Target, a YolD-like protein from Campylobacter: MNKDRAKIFSSFNPLSTLEKALKAQEREKSEKLDLDESKIEENLNKISKLKPADKVKITYYDGQGYVSIEGLVSNVNLMDKSLTVVKTRVKFDDIYAVEVGL

Starting minibinder, 69 residues: SPMDEARRRIEEFAKDPNATDRDAERFAERIVQFLKDNGVHMDYRSVIARVAYAMGKARKELAALLANQ

Modelled complex:
């Protein structure tokens, strides 16, 4: 036995249960999809025509999985390859789908 | 076709890892003019989007190759 012990006030630690839950959640993280060339071209065509105040719904990879947001375009930066919807900036490489209009 | 030639030139331009954003903008202007001279009217935003995409793709492929060890 060669273990130091935390003080009793701070020693309650359900860490193993929490650690298992976090690892399980991390393991179920979705893989990012590779788009085929026709989908990429379709997305570029739509994005290149967007202007501020256009309404869009975008489906994109947020680092854990695909989510959708809907709102007004704030900015399109073609050289930076980024689209901002309201206050969410998304790189074109993370975009799966763009739906224009409402 | 003029579109096929433009795509080829864009892919060739994109292989230069040292091309700046300003280089890309000037190149896109040349592509717009080339297409116009051949009866194809593609606006600058459509061309620059394709140039920027091609540059990013070429650089991502290079970065992936270098990181693959």
């Amino acid at each position: 036995m060669n273990k130091d012990r935390a003080k009793i006030f701070s020693s309650f630690n359900p860490l193993s249960t929490l650690e298992k839950a976090l690892k399980a959640q991390e393991r179920e993280k979705s893989e990012k999809l590779d788009l085929d060339e026709s989908k990429i071209e379709e997305n570029l065509n739509k994005i290149s025509k967007l202007k501020p105040a256009d309404k869009v719904k975008i489906t994109y990879y947020d680092g854990q999985g695909y989510v959708s947001i809907e709102g007004l375009v704030s900015n399109v930066n073609l050289m930076d390859k980024s689209l901002t919807v309201v206050k969410t900036r998304v790189k074109f490489d993370d975009i799966y789908a763009v739906e224009v209009g409402l | 076709s003029p579109m096929d030639e433009a795509r080829r030139r864009i892919e060739e331009f994109a292989k230069d890892p040292n091309a700046t954003d300003r280089d890309a903008e000037r190149f896109a202007e040349r592509i717009v003019q080339f297409l116009k001279d051949n009866g194809v009217h593609m606006d600058y935003r459509s061309v620059i989007a394709r140039v920027a995409y091609a540059m990013g793709k070429a650089r991502k492929e290079l970065a992936a190759l270098l990181a693959n060890q």

The site combined a hydrophobic patch (target I40, L44, L78 and M79) with polar and charged residues, including target E37, E41, N45, S48 and D93. The binder met it mainly with helix 3, while helix 2 rested against target M79. All structures and outcomes here were computed, and none was verified experimentally.

Each variant was compared with the parent sequence, meaning the best design up to that point. Residues belong to the binder unless marked as the target's.

## Variant 1: I48->W

I48->W enlarged a helix 3 residue that lay against target L78 and M79. The variant was a poorer predicted binder. It could not be placed reliably on the target, perhaps because tryptophan was too bulky for this spot.

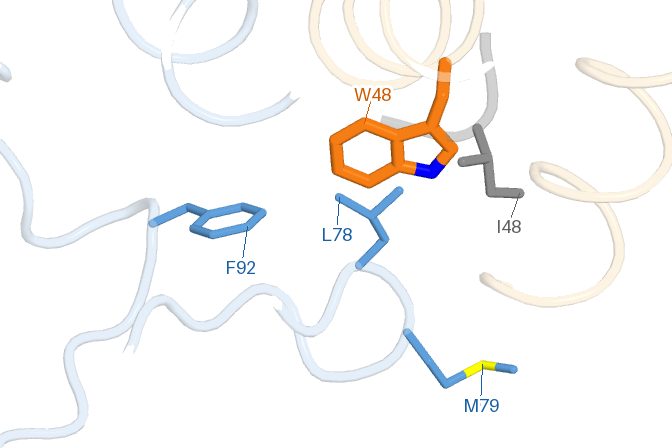
I48->W near target L78, M79 and F92, with the old side chain gray, the new one orange and target residues blue. The close-ups each come from a single predicted structure, whose polar contacts are dashed; some don't hold up in repeat predictions, and the text doesn't count them.

## Variant 2: D21->Y, A52->L

D21 in helix 2 touched target M79, and A52 in helix 3 sat against target M79 and K81. With D21->Y and A52->L, predicted affinity decreased. No dependable binding mode emerged, and either larger side chain may have crowded target M79.

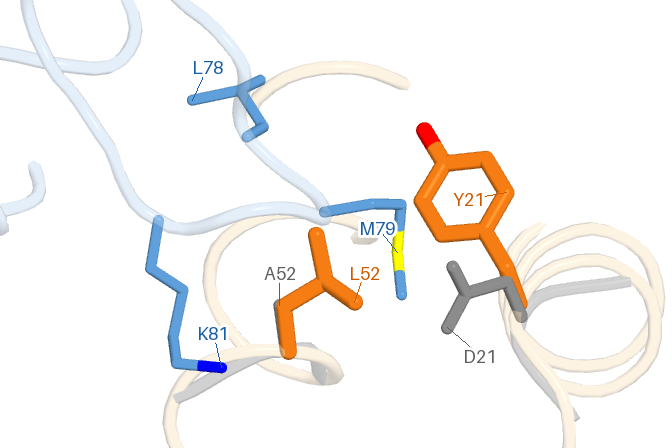
D21->Y and A52->L, laid onto the earlier pose, beside target L78, M79 and K81.

## Variant 3: Q33->R, I48->L, A52->T

Q33->R changed a helix 2 residue with no steady target contact, while I48->L and A52->T altered the packing against target L78, M79 and K81. The combination was inferior by the score. Its placement was uncertain. Threonine's branched side chain may have fitted badly, but this variant alone could not separate the edits.

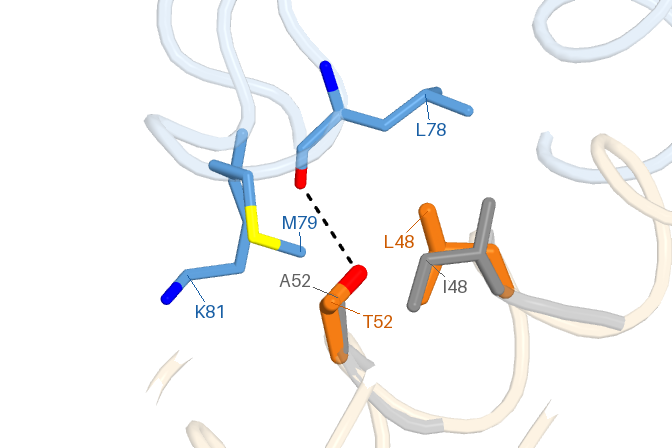
I48->L and A52->T with target L78, M79 and K81.

## Variant 4: S46->A, K60->L

In helix 3, S46->A trimmed a residue that grazed target S48, and K60->L replaced the salt-bridge partner of target D93. This variant was predicted to bind worse. It had no well-defined position on the target. Leucine cannot pair with a carboxylate, so the lost charge was a plausible cause.

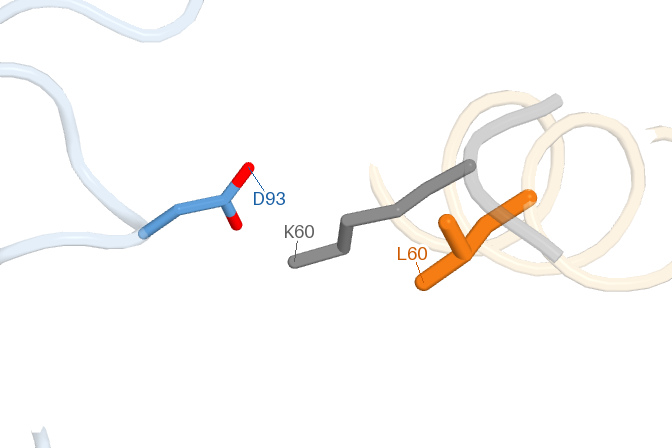
K60->L opposite target D93.

## Variant 5: I48->L

I48->L, made alone, reshaped the side chain facing target L78 and M79. Predicted affinity increased greatly, and this became the parent sequence. L48 touched the same two residues, so the contacts did not explain the gain. Leucine branches farther from the backbone and favors helices, which may have improved the fit. In hindsight, Q33->R, A52->T or both had outweighed this edit in variant 3.

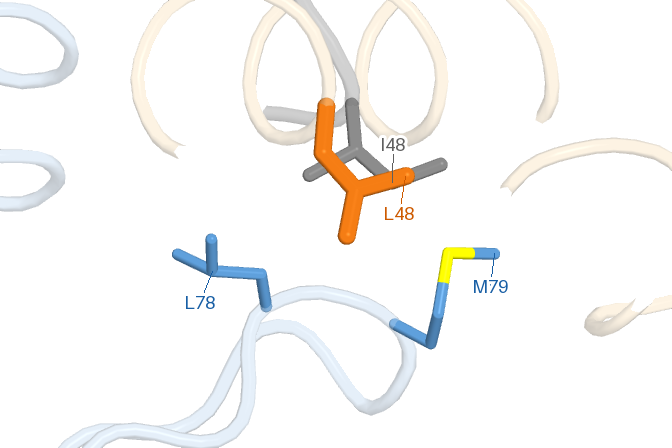
I48->L against target L78 and M79.

## Variant 6: M55->K

M55->K put a charge on a helix 3 position that only brushed target M79. The result was expected to be a weaker binder. K55 made no lasting target contact. Methionine may have helped cover the hydrophobic patch or supported the binder's own fold.

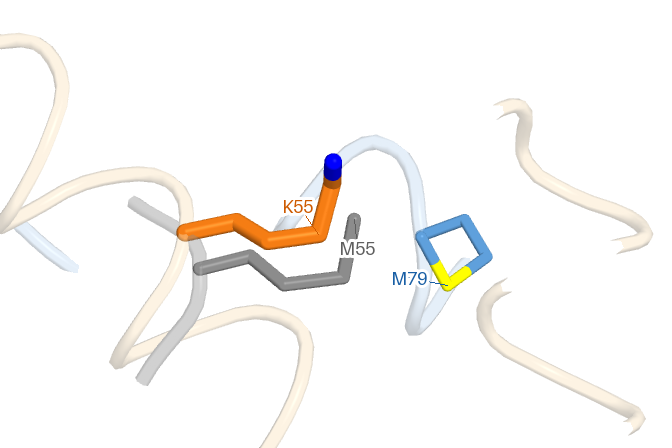
M55->K near target M79.

## Variant 7: A24->L, R50->L, Y53->P

A24->L changed a helix 2 contact with target M79. In helix 3, R50->L replaced a residue with a salt bridge to target E41 and a hydrogen bond to target N45, and Y53->P replaced a ring lying on target I40 and L44. The variant was a far poorer predicted binder.

The binder took a different pose: L24 had no steady partner, L50 met target L33, Y66 and Y96, and P53 met target A97 and E99. Losing the original contacts, along with a possible proline kink, probably disfavored the earlier arrangement.

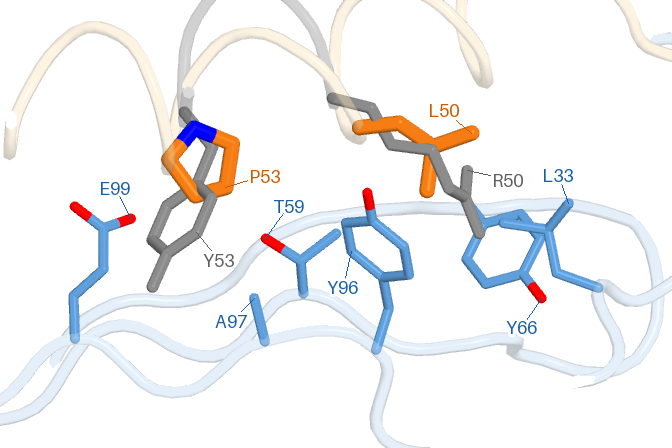
R50->L and Y53->P, with the old binder laid onto the new pose, among target L33, Y66, Y96, A97 and E99.

## Variant 8: R45->L, L48->F, K57->N

In helix 3, R45 hydrogen-bonded to the backbone of target S48 and L50 and leaned on target L78, though it lay near the like charge of target K51. L48 touched target L78 and M79, and K57 formed a salt bridge with target E37. After R45->L, L48->F and K57->N, predicted affinity decreased sharply. No reliable complex was obtained, which could reflect lost polar contacts or, as suspected for tryptophan, an oversized ring at position 48.

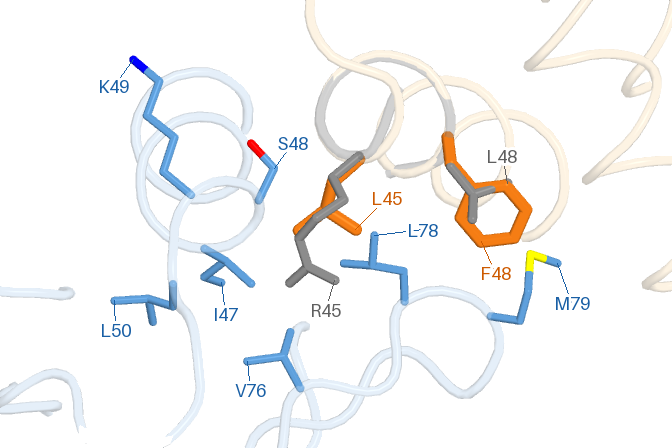
R45->L and L48->F, laid onto the earlier pose, near target S48, L50, L78 and M79.

## Variant 9: R50->L, A52->V

R50->L replaced the polar partner of target E41 and N45, and A52->V added bulk against target M79 and K81. The pair was far inferior by the score. The binding mode was unresolved. A missing salt bridge and crowding at position 52 were both possible reasons.

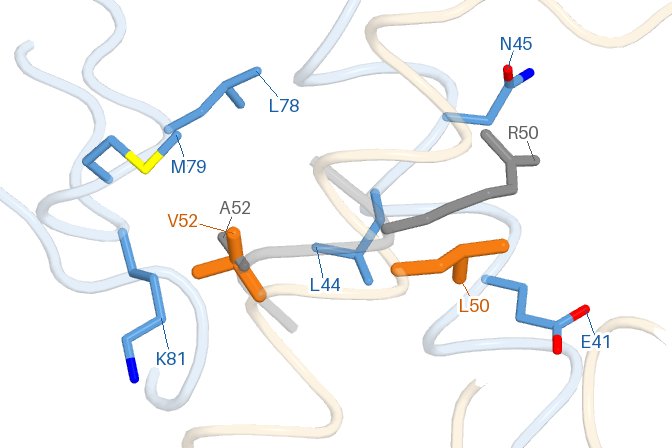
R50->L and A52->V with target E41, N45, M79 and K81.

## Variant 10: D4->E, D21->E, S46->N

D4->E changed a helix 1 residue without steady target contact, and D21->E lengthened the acid touching target M79. S46->N replaced a serine that, in this parent sequence, hydrogen-bonded to target S48. The variant was predicted to bind better, and all three edits were carried forward.

E4 still had no target partner and E21 stayed on target M79, while N46 hydrogen-bonded to target N45. Asparagine's longer reach may have helped, although no variant isolated it.

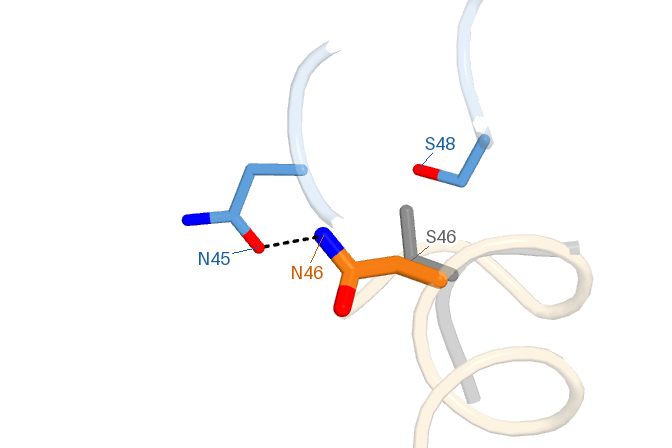
S46->N beside target N45 and S48.

## Variant 11: R45->S

R45->S shortened the residue that lay on target L78 and hydrogen-bonded to the backbone of target S48 and L50. This single edit gave a much poorer predicted binder. No settled pose remained, suggesting that arginine anchored the binder through contacts serine could not reach.

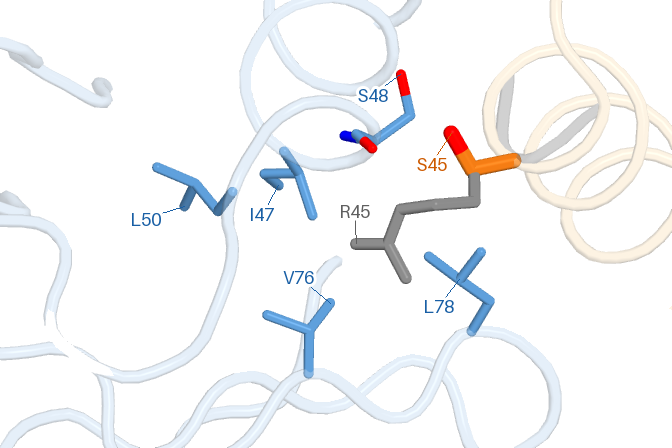
R45->S, laid onto the earlier pose, with target S48, L50 and L78.

## Variant 12: R45->M, A52->Q

R45->M replaced the same arginine, and A52->Q enlarged the residue against target M79 and K81. The variant was predicted to bind much worse. Its position on the target was unclear. Methionine keeps much of arginine's length but cannot donate its hydrogen bonds, a likely cost, though glutamine may also have interfered.

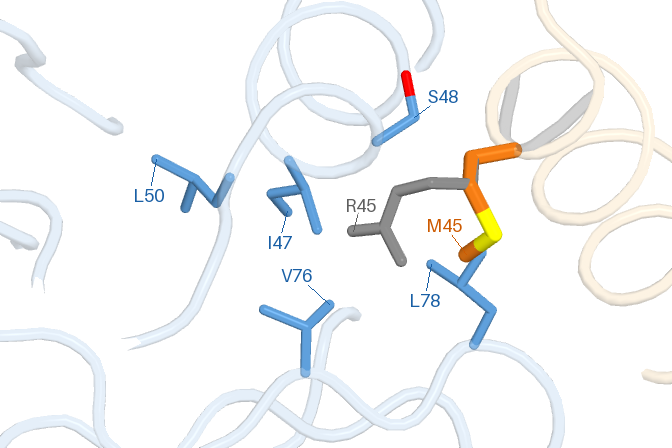
R45->M, laid onto the earlier pose, near target S48, L50 and L78.

## Variant 13: E29->Q, A52->P

E29->Q neutralized a helix 2 residue with no steady target partner, and A52->P changed the contact with target M79 and K81. Predicted affinity decreased steeply. The complex could not be modelled with confidence. Proline breaks a helix's backbone hydrogen bonding, making it the likelier cause.

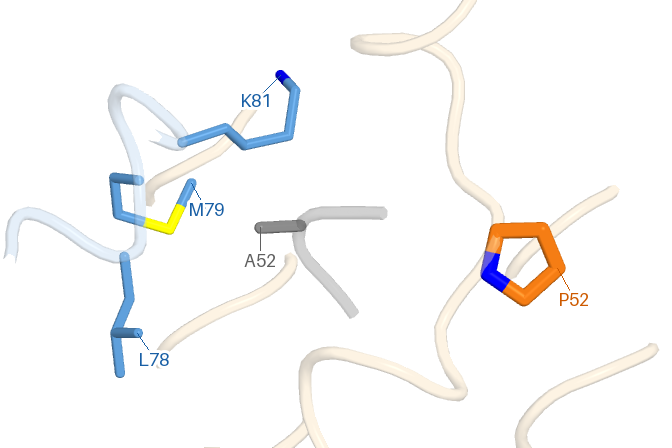
A52->P, laid onto the earlier pose, beside target L78, M79 and K81.

## Variant 14: A49->M, A52->F, K60->N

A49->M enlarged a helix 3 residue in light contact with target L44, S48 and L78. A52->F replaced the alanine against target M79 and K81, and K60->N replaced the lysine paired with target D93. This was expected to be a far weaker binder. No convincing pose was found. The larger side chains may have held the helix off the surface, compounding the loss of a salt bridge.

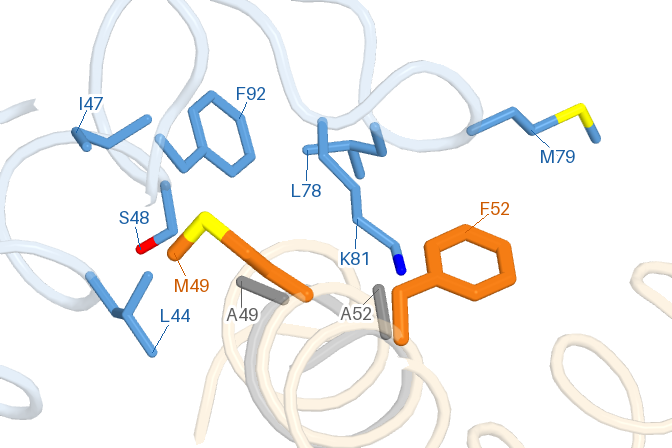
A49->M and A52->F among target L44, S48, L78, M79 and K81.

## Variant 15: R7->K, E21->M

R7->K changed a helix 1 residue that just reached target E41, and E21->M replaced the acid resting on target M79. By the score, the variant was markedly inferior. Its placement was unreliable, and the modest earlier contacts did not explain so large a drop. Arginine's reach or the charge at position 21 may have mattered.

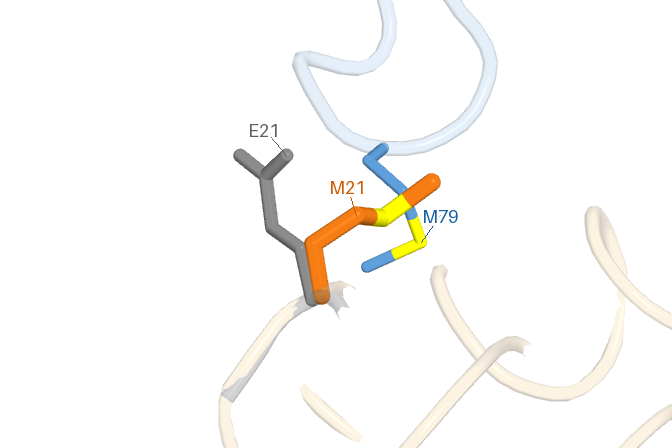
E21->M, laid onto the earlier pose, next to target M79.

## Variant 16: E11->R, E21->D

E11->R reversed the charge of a helix 1 residue with no steady target contact, and E21->D restored aspartate against target M79. The variant was expected to be a much stronger binder, and both edits were kept.

R11 only grazed target E37, and D21 remained on target M79. Elsewhere, R7 gained a salt bridge with target E37, N46 packed against target N45, and A49 settled on target L44. Hydrogen bonds from R45 to the target L50 backbone and from R50 to target N45 were lost. A more positive helix 1 may have suited the acidic target E37 and E41, but neither edit was tested alone.

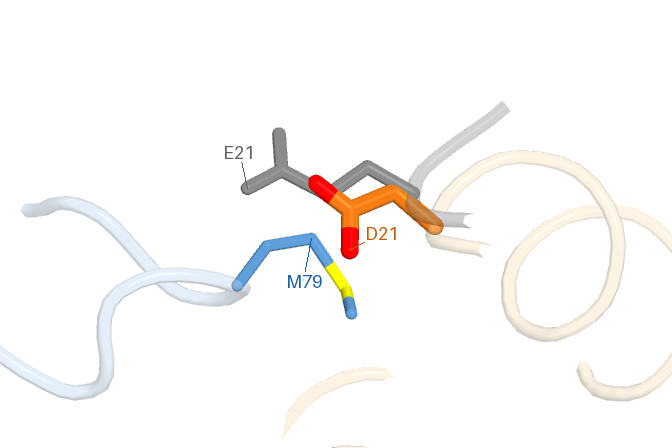
E21->D beside target M79.

## What the predictions favor

Variant 16 was the best design overall and a far better predicted binder than the start, with a confidently modelled interface. It carried D4->E, E11->R, S46->N and I48->L.

Final sequence: SPMEEARRRIREFAKDPNATDRDAERFAERIVQFLKDNGVHMDYRNVLARVAYAMGKARKELAALLANQ

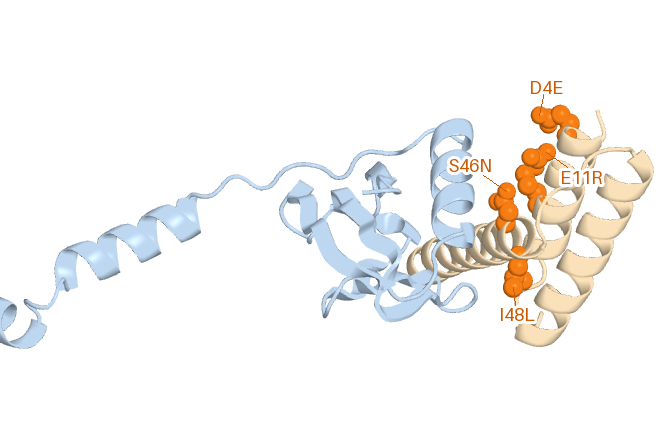
The whole final complex, with the target pale blue, the binder pale orange and side chains that differ from the start as orange spheres.

The predictions favor an interface carried by helix 3. The clearest evidence, from single edits, supports leucine at 48 against target L78 and M79, arginine at 45 reaching the target backbone, and methionine over lysine at 55. Combined edits suggest keeping small alanines at 49 and 52, and tyrosine at 53, which in the final design lay on target I40, L44 and F92 and hydrogen-bonded to target D93. From helix 2, the short D21 and A24 flanked target M79.

Around that core, the predictions favor positive side chains facing the target's acids: R7 with target E37 and E41, R50 with target E41, and K60 with target D93. A neutral hydrogen-bonding residue, N46, suited target N45. They argue against aromatic rings at 48, larger residues at 52, prolines in helix 3 and removal of these positive charges, although most of those edits were tested only in combination.